Side-chain swaps in a minibinder against shikimate kinase

The target was shikimate kinase from Alkalibacillus, or possibly one domain of it.

Target sequence: MTSIALIGYMGSGKSTIGCQLASQNHRKFIDLDNEITKFEGREIATIFAQEGEEYFRQVEEKMLNHFCEDNVIVATGGGIVMNQNSRDVLKNCFQTIWLEVSYSVVEERLQLDDTRPLWKQSKEQRQALFERRQGLYEECADIRVSVNERSPKEIATEIERSISFI

The starting minibinder, 77 residues long: SPERELRSAIRALAEYLDEGEGGYASEDLRELARRLARADREDVREIVEEFFRERVPKPLSEEVLEALVARVNRILQ

Here is the predicted structure of the unmutated complex.
């Protein structure tokens, strides 16, 4: 059975919505970053520091591919779409759902957290980087669902209506 | 080159810790890489720690900082 993958910008609620969707459909929920941490025996930031991004993306891709036929709901890291092989796995082996958050919601969140160094970058630079990442989510997604100002239950219900669960 | 490899290592970690937005200016990363390439090994830790303290929301854990410093030192050998 084809698994469902949730992709989207960090803070889009992938884990919370994924848990809700899995519960409503009696499926297992997988947090891919947690599975990577278990497999590697170390935190993801440590993997980046010790091995670098290329190594992490290869582990991430292999772990993603492991779950594609398991009839599970997988929450992915926000950067999974940066790797072309992972994009191919999402497009070919998953039913992929983009949990879309608007830039205005992200910007509002950043303004409320005045300890973030991103405050020093121009608004234009931040927005351009956000838009680039959004384009990669759009490439991979079978379904786009807006998460702005909605509860996880509302979003999971919309996902159910948009997807044929067989 | 050592400088390119240093920039790549720093950028990737910084972008991960900054929740994927990762928009560090290329000039900042180039300056950091030049500073590290010229630094004594005992100064590398402080230089790296200062860079992240000013640019990411959370302090690096000791484990992550030690791992990154070790990698920087390997690249510079």
């Amino acid at each position: 059975m084809t698994s469902i993958a949730l992709i989207g910008y960090m803070g889009s609620g992938k884990s919370t919505i994924g848990c809700q969707l899995a519960s409503q459909n009696h499926r297992k929920f997988i947090d891919l970053d947690n599975e990577i941490t278990k497999f590697e025996g170390r935190e993801i930031a440590t993997i980046f520091a010790q091995e670098g991004e290329e190594y992490f993306r290869q582990v991430e891709e292999k772990m993603l591919n492991h779950f594609c036929e398991d009839n599970v709901i997988v929450a992915t890291g926000g950067g999974i779409v940066m790797n072309q092989n992972s994009r191919d796995v999402l497009k070919n082996c998953f039913q992929t759902i983009w949990l879309e958050v608007s830039y205005s919601v992200v910007e509002e969140r950043l303004q409320l957290d005045d300890t973030r160094p991103l405050w020093k970058q121009s608004k234009e630079q931040r927005q351009a980087l956000f838009e680039r990442r959004q384009g990669l989510y759009e490439e991979c997604a079978d379904i786009r669902v807006s998460v702005n100002e909605r509860s996880p239950k509302e979003i999971a219900t919309e996902i159910e209506r948009s997807i044929s669960f067989i | 080159s050592p400088e390119r490899e240093l920039r790549s290592a720093i950028r990737a970690l910084a972008e991960y810790l900054d929740e994927g937005e990762g928009g560090y200016a290329s000039e900042d990363l180039r300056e950091l890489a030049r500073r590290l390439a010229r630094a004594d090994r005992e100064d590398v830790r402080e230089i790296v720690e200062e860079f992240f303290r000013e640019r990411v929301p959370k302090p690096l854990s000791e484990e992550v900082l030690e791992a990154l410093v070790a990698r920087v030192n390997r690249i510079l050998q």

The site included a helical patch around target Ile44, Ala45 and Phe48, and a region around target Tyr9, Met10, Arg116 and Arg133. Binder helices 1 and 4 covered the patch, while the loop after helix 1 reached toward the other region. All structures and outcomes were computed rather than measured, with changes in binding judged by how a structure prediction model rated each mutant's interface.

The first mutant, binder Ala12 to Ser with Glu46 to Gly, was predicted to be neutral. In helix 1, Ala12 had rested against target Phe48 and Glu53, and serine kept only Phe48. Binder position 46, in helix 3, made no lasting target contact with either residue. The starting design remained the current lead.

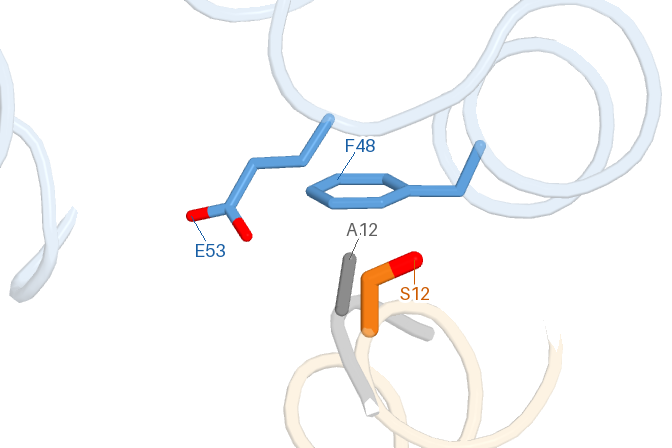
Binder Ala12 to Ser beside target Phe48 and Glu53, with the old side chain gray, the new one orange and target residues blue. Each close-up shows one of several predicted models, with close polar atoms joined by dashes; the text follows the consensus of the predictions, so the two can differ.

Arg71 to Leu, in binder helix 4, gave a poorer predicted binder. The arginine had donated a hydrogen bond to the backbone of target Phe48, which a leucine side chain cannot do, and Leu71 only grazed target Ala49. Binder Arg74 also lost its bond to the backbone of target Gln50. These lost polar contacts probably accounted for the decline.

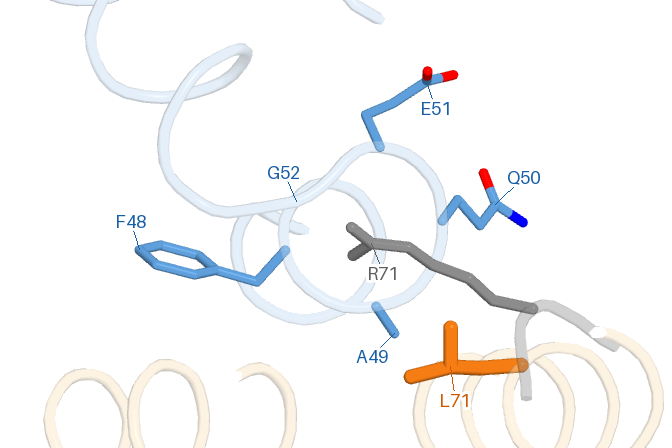
Binder Arg71 to Leu, with target Phe48 through Gly52.

Swapping binder Leu68 to Arg was predicted to be strongly deleterious. This helix 4 leucine had only brushed target Ala49, yet the mutant could not be placed reliably on the target. So faint a contact did not explain the loss, though the added charge may have disturbed the binder's own packing.

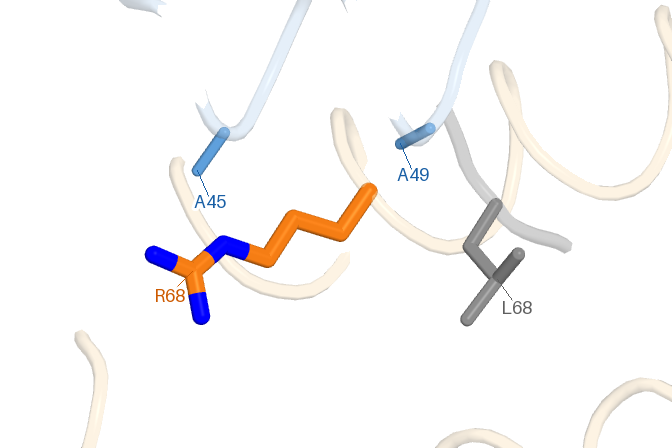
Binder Leu68 to Arg, laid onto the earlier design's pose beside target Ala45 and Ala49.

Binder Leu13 to Lys with Ala67 to Asp made a far poorer predicted binder. Leu13 in helix 1 had lain against target Ala45, and Ala67 in helix 4 against target Gln50. No convincing binding mode remained. Burying a charge at either spot could be costly, but the effects of the two swaps could not be separated.

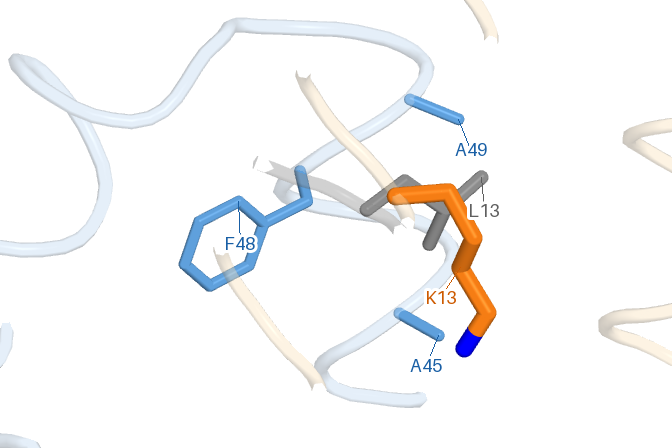
Binder Leu13 to Lys, with target Ala45, Phe48 and Ala49.

Pairing binder Ala12 to Arg with Ala67 to Phe was predicted to be highly deleterious. Ala12 had fitted against target Phe48 and Glu53, and Ala67 against target Gln50. With both enlarged, the binder's placement became uncertain, suggesting that at least one position lacked room.

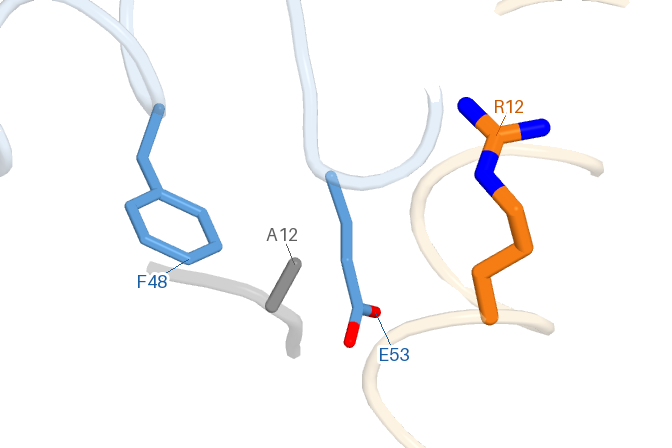
Binder Ala12 to Arg, overlaid on the earlier design's pose near target Phe48 and Glu53.

Asp18 to Tyr, at the end of binder helix 1, left predicted binding about the same. A salt bridge to target Arg116 gave way to a glancing contact with target Leu110, and the binder shifted. Its Glu19 gained a salt bridge to target Arg133 while its Glu21 lost a hydrogen bond to target Tyr9, so gains and losses may have cancelled.

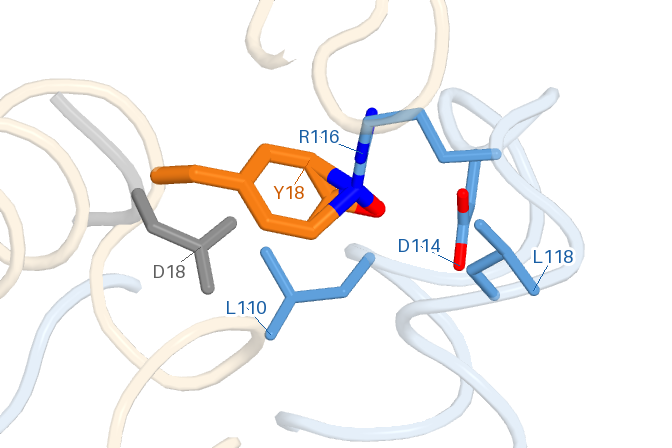
Binder Asp18 to Tyr, with target Leu110, Asp114, Arg116 and Leu118.

The mutant carrying binder Tyr16 to Phe and Glu21 to Trp was predicted to be neutral. Phe16 in helix 1 still covered target Ile44, Ala45 and Phe48, so that packing did not need the hydroxyl. In the binder loop, Trp21 gave up target Tyr9 for target Tyr103, Val106, Leu110, Trp119, Arg126 and Phe130. The broader contact brought this mutant no net benefit.

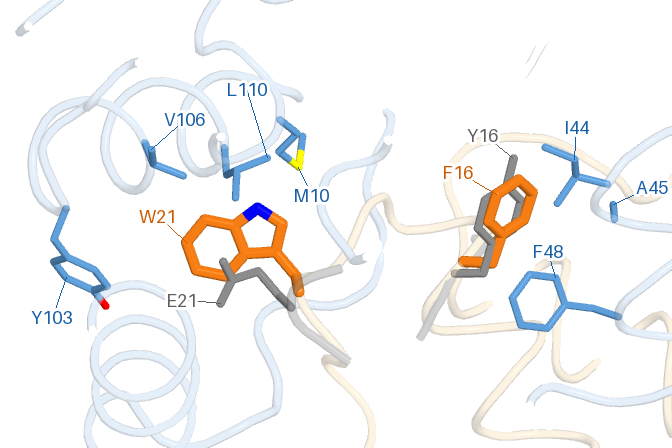
Binder Glu21 to Trp and Tyr16 to Phe, with target Met10, Ile44, Ala45, Phe48, Tyr103, Val106 and Leu110.

Binder Glu21 to Leu with Arg41 to Pro produced a far better predicted binder. Leu21 lost the hydrogen bond to target Tyr9 but stayed against that residue and nestled among target Leu112, Leu129 and Phe130. Binder Glu19 gained contacts with target Tyr9 and Leu110 and a hydrogen bond to the backbone of target Met10. Binder position 41, in helix 3, had no stable target contact before or after. A leucine replacing a charge in a hydrophobic pocket was therefore the likelier cause, although it was never tested alone. Both swaps were carried forward in the current lead.

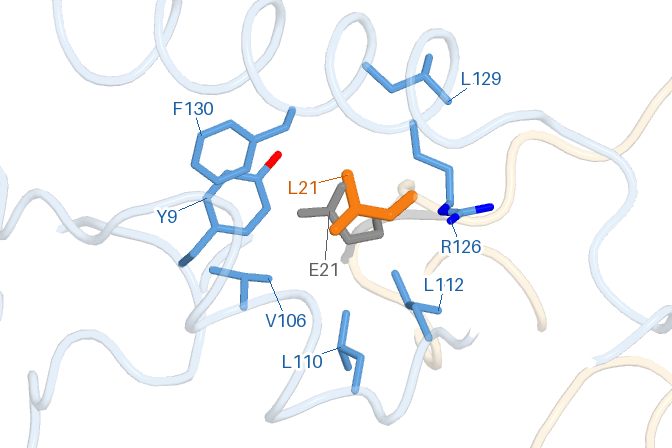
Binder Glu21 to Leu, with target Tyr9, Val106, Leu110, Leu112, Arg126, Leu129 and Phe130.

Against that lead, binder Glu19 to Gln with Pro57 to Met, both in loops, was predicted to be neutral. Gln19 kept its backbone hydrogen bond to target Arg133 but lost the salt bridge, along with the bond to target Met10 and the contact with target Tyr9. Binder Met57 settled against target Leu110, Leu112 and Trp119, whereas proline had only skimmed the surface. That packing may have compensated.

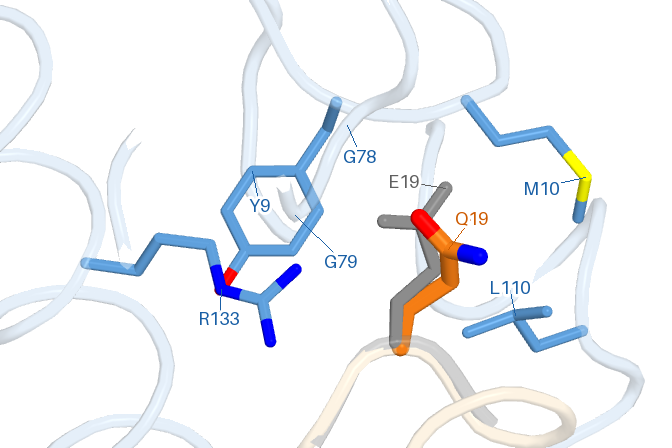
Binder Glu19 to Gln, with target Tyr9, Met10, Gly78, Gly79, Leu110 and Arg133.

Changing binder Tyr16 to Arg yielded a much poorer predicted binder. Arginine formed a salt bridge with target Asp33 and still met target Ile44 and Phe48, but lost Ala45. Since phenylalanine had been tolerated, this nonpolar patch appeared to favor an aromatic ring over a new charge pair.

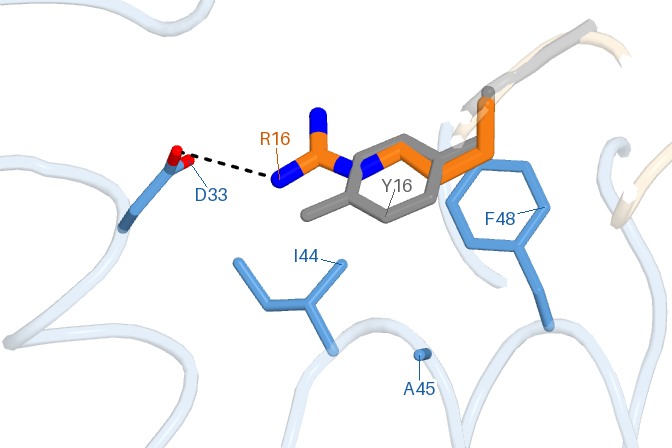
Binder Tyr16 to Arg, with target Asp33, Ile44, Ala45 and Phe48.

Binder Asp18 to Met with Ala67 to Gly made little predicted difference. Met18 leaned on target Trp119, as aspartate did in the current lead, while Gly67 retained only faint contact with target Ala49 and Gln50. Neither the aspartate's charge nor the alanine's methyl group seemed essential.

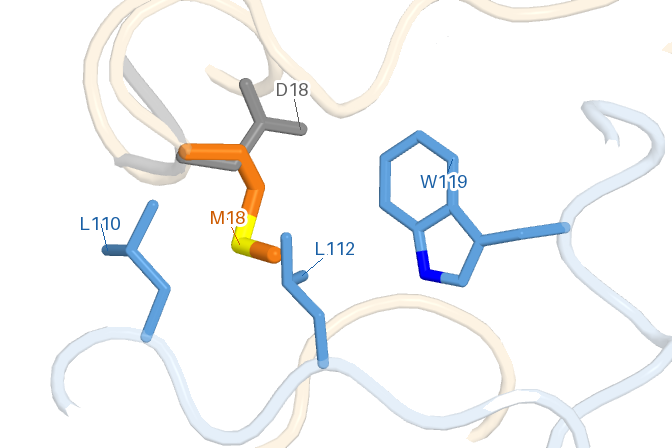
Binder Asp18 to Met, with target Leu110, Leu112 and Trp119.

Arg55 to Asn, in binder helix 3, was predicted to be beneficial. Arginine had scarcely reached target Leu118 and Trp119. Asparagine sat against that tryptophan, and its backbone formed a hydrogen bond to target Arg116. The shorter, uncharged side chain plausibly let the helix end approach this positively charged target loop. The swap joined the current lead.

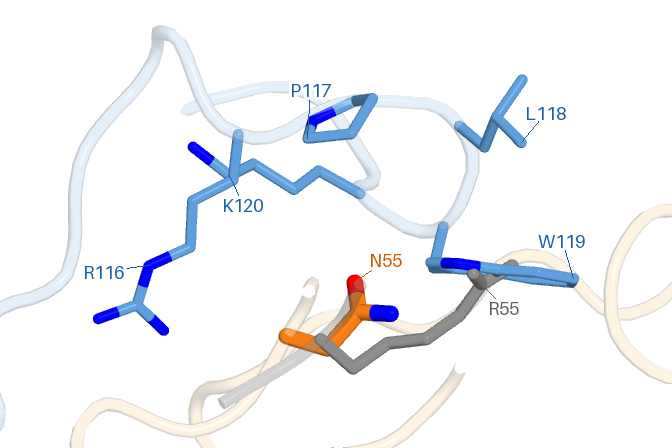
Binder Arg55 to Asn, with target Arg116 through Lys120.

Glu31 to Ala with Ala37 to Ile, both in binder helix 2, gave a comparable predicted binder. Neither position engaged the target consistently before or after, and binder Pro57 lost its contact with target Gln111 at no evident cost.

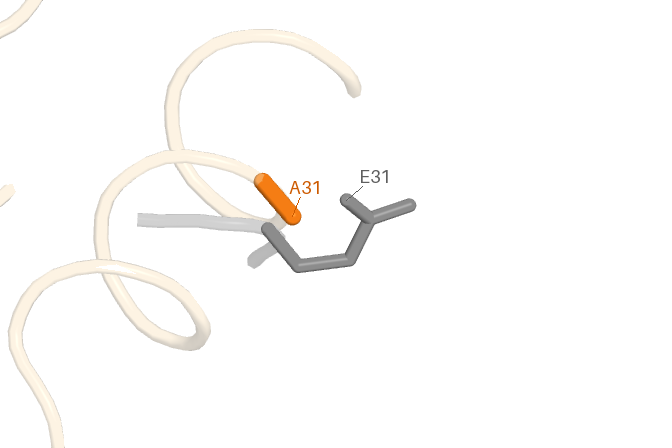
Binder Glu31 to Ala, with no target residue close enough to draw.

Combining binder Ala12 to Ser with Gly23 to Val was predicted to be neutral. Position 12 stayed at the fringe of target Phe48 and Glu53, while Val23, in the binder loop, met target Gln125 and Arg126. Gains were perhaps offset elsewhere, as binder Glu19 lost its hydrogen bond to target Met10, and binder Asp28 and Phe51 came away from target Trp119.

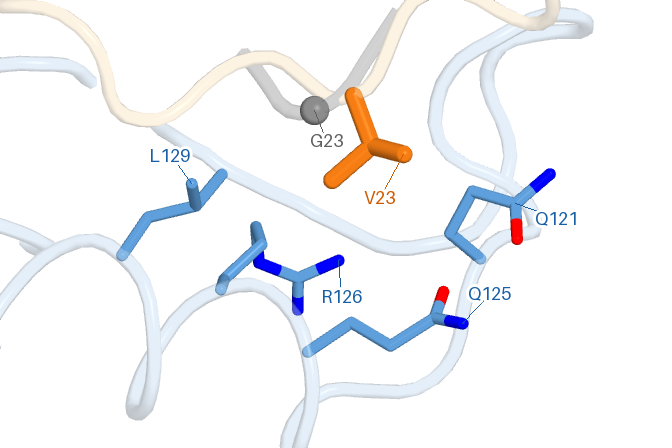
Binder Gly23 to Val, with target Gln121, Gln125, Arg126 and Leu129.

With Arg4 to Tyr in binder helix 1, predicted binding was essentially unchanged. Neither residue held a target contact. Binder Asp28, Phe51 and Asn55 all lost their packing against target Trp119, hinting that those contacts were dispensable.

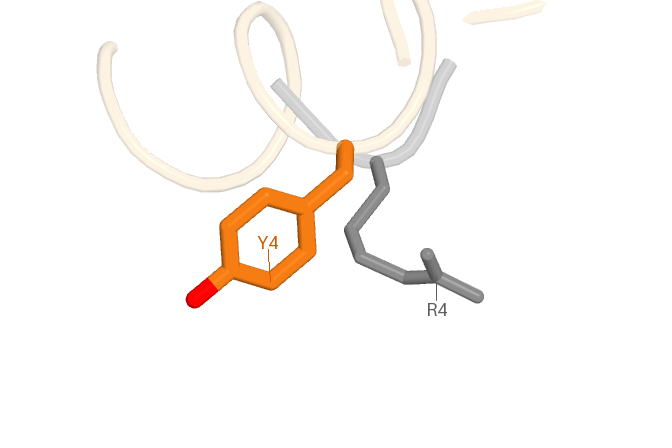
Binder Arg4 to Tyr, with no target residue near enough to show.

Binder Gly23 to Val with Glu49 to Arg was neither a better nor a poorer predicted binder. Val23 this time rested on target Gln121, which glycine had only grazed, and binder position 49 in helix 3 stayed clear of the interface. The hydrogen bond to target Met10 and some packing on target Trp119 again disappeared, suggesting that valine traded one set of contacts for another.

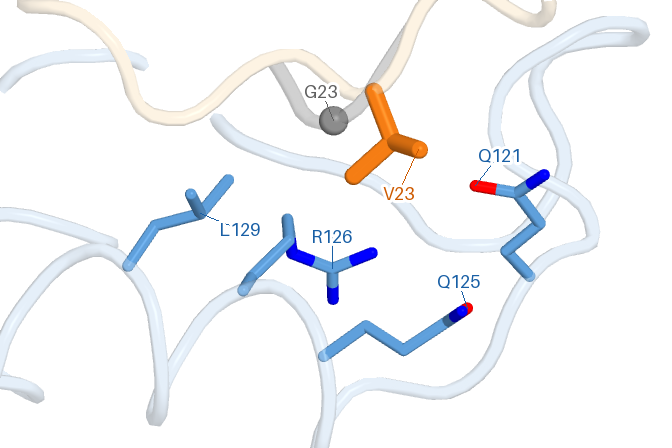
Binder Gly23 to Val, shown near target Gln121, Gln125, Arg126 and Leu129.

The best design carried Glu21 to Leu, Arg41 to Pro and Arg55 to Asn. It was a far better predicted binder than the start, with a confidently modelled interface.

Its sequence: SPERELRSAIRALAEYLDEGLGGYASEDLRELARRLARADPEDVREIVEEFFRENVPKPLSEEVLEALVARVNRILQ

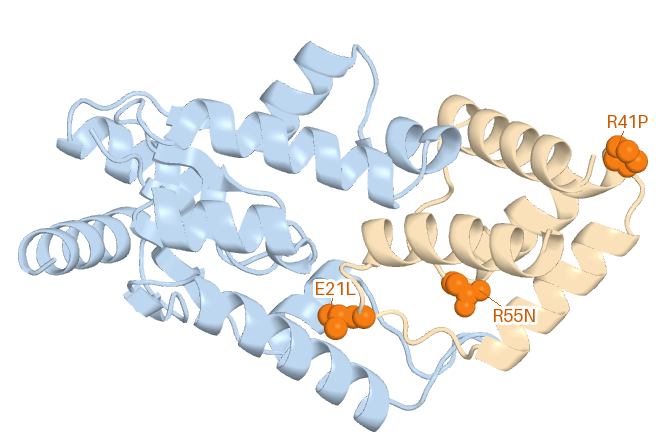
The whole final complex, with the target pale blue, the binder pale orange and side chains that differ from the start as orange spheres.

Overall, the predictions favored an aromatic ring at binder position 16, over target Ile44, Ala45 and Phe48, and arginine at binder position 71 to bond with the target backbone there. At binder position 21, they appeared to favor leucine in the pocket of target Tyr9, Val106, Leu112, Leu129 and Phe130, whereas the bulkier tryptophan showed no gain. At binder position 55 they preferred asparagine to arginine, with the backbone bonded to target Arg116. Binder Glu19 linked target Met10 and Arg133, though glutamine was tolerated alongside Met57.

The predictions also favored keeping binder Leu13 and Leu68, and small residues at binder positions 12 and 67, although the evidence for 12, 13 and 67 came only from paired swaps. They argued against arginine at binder positions 16 and 68, leucine at 71 and, more tentatively, added charge or bulk elsewhere against the target's helical patch.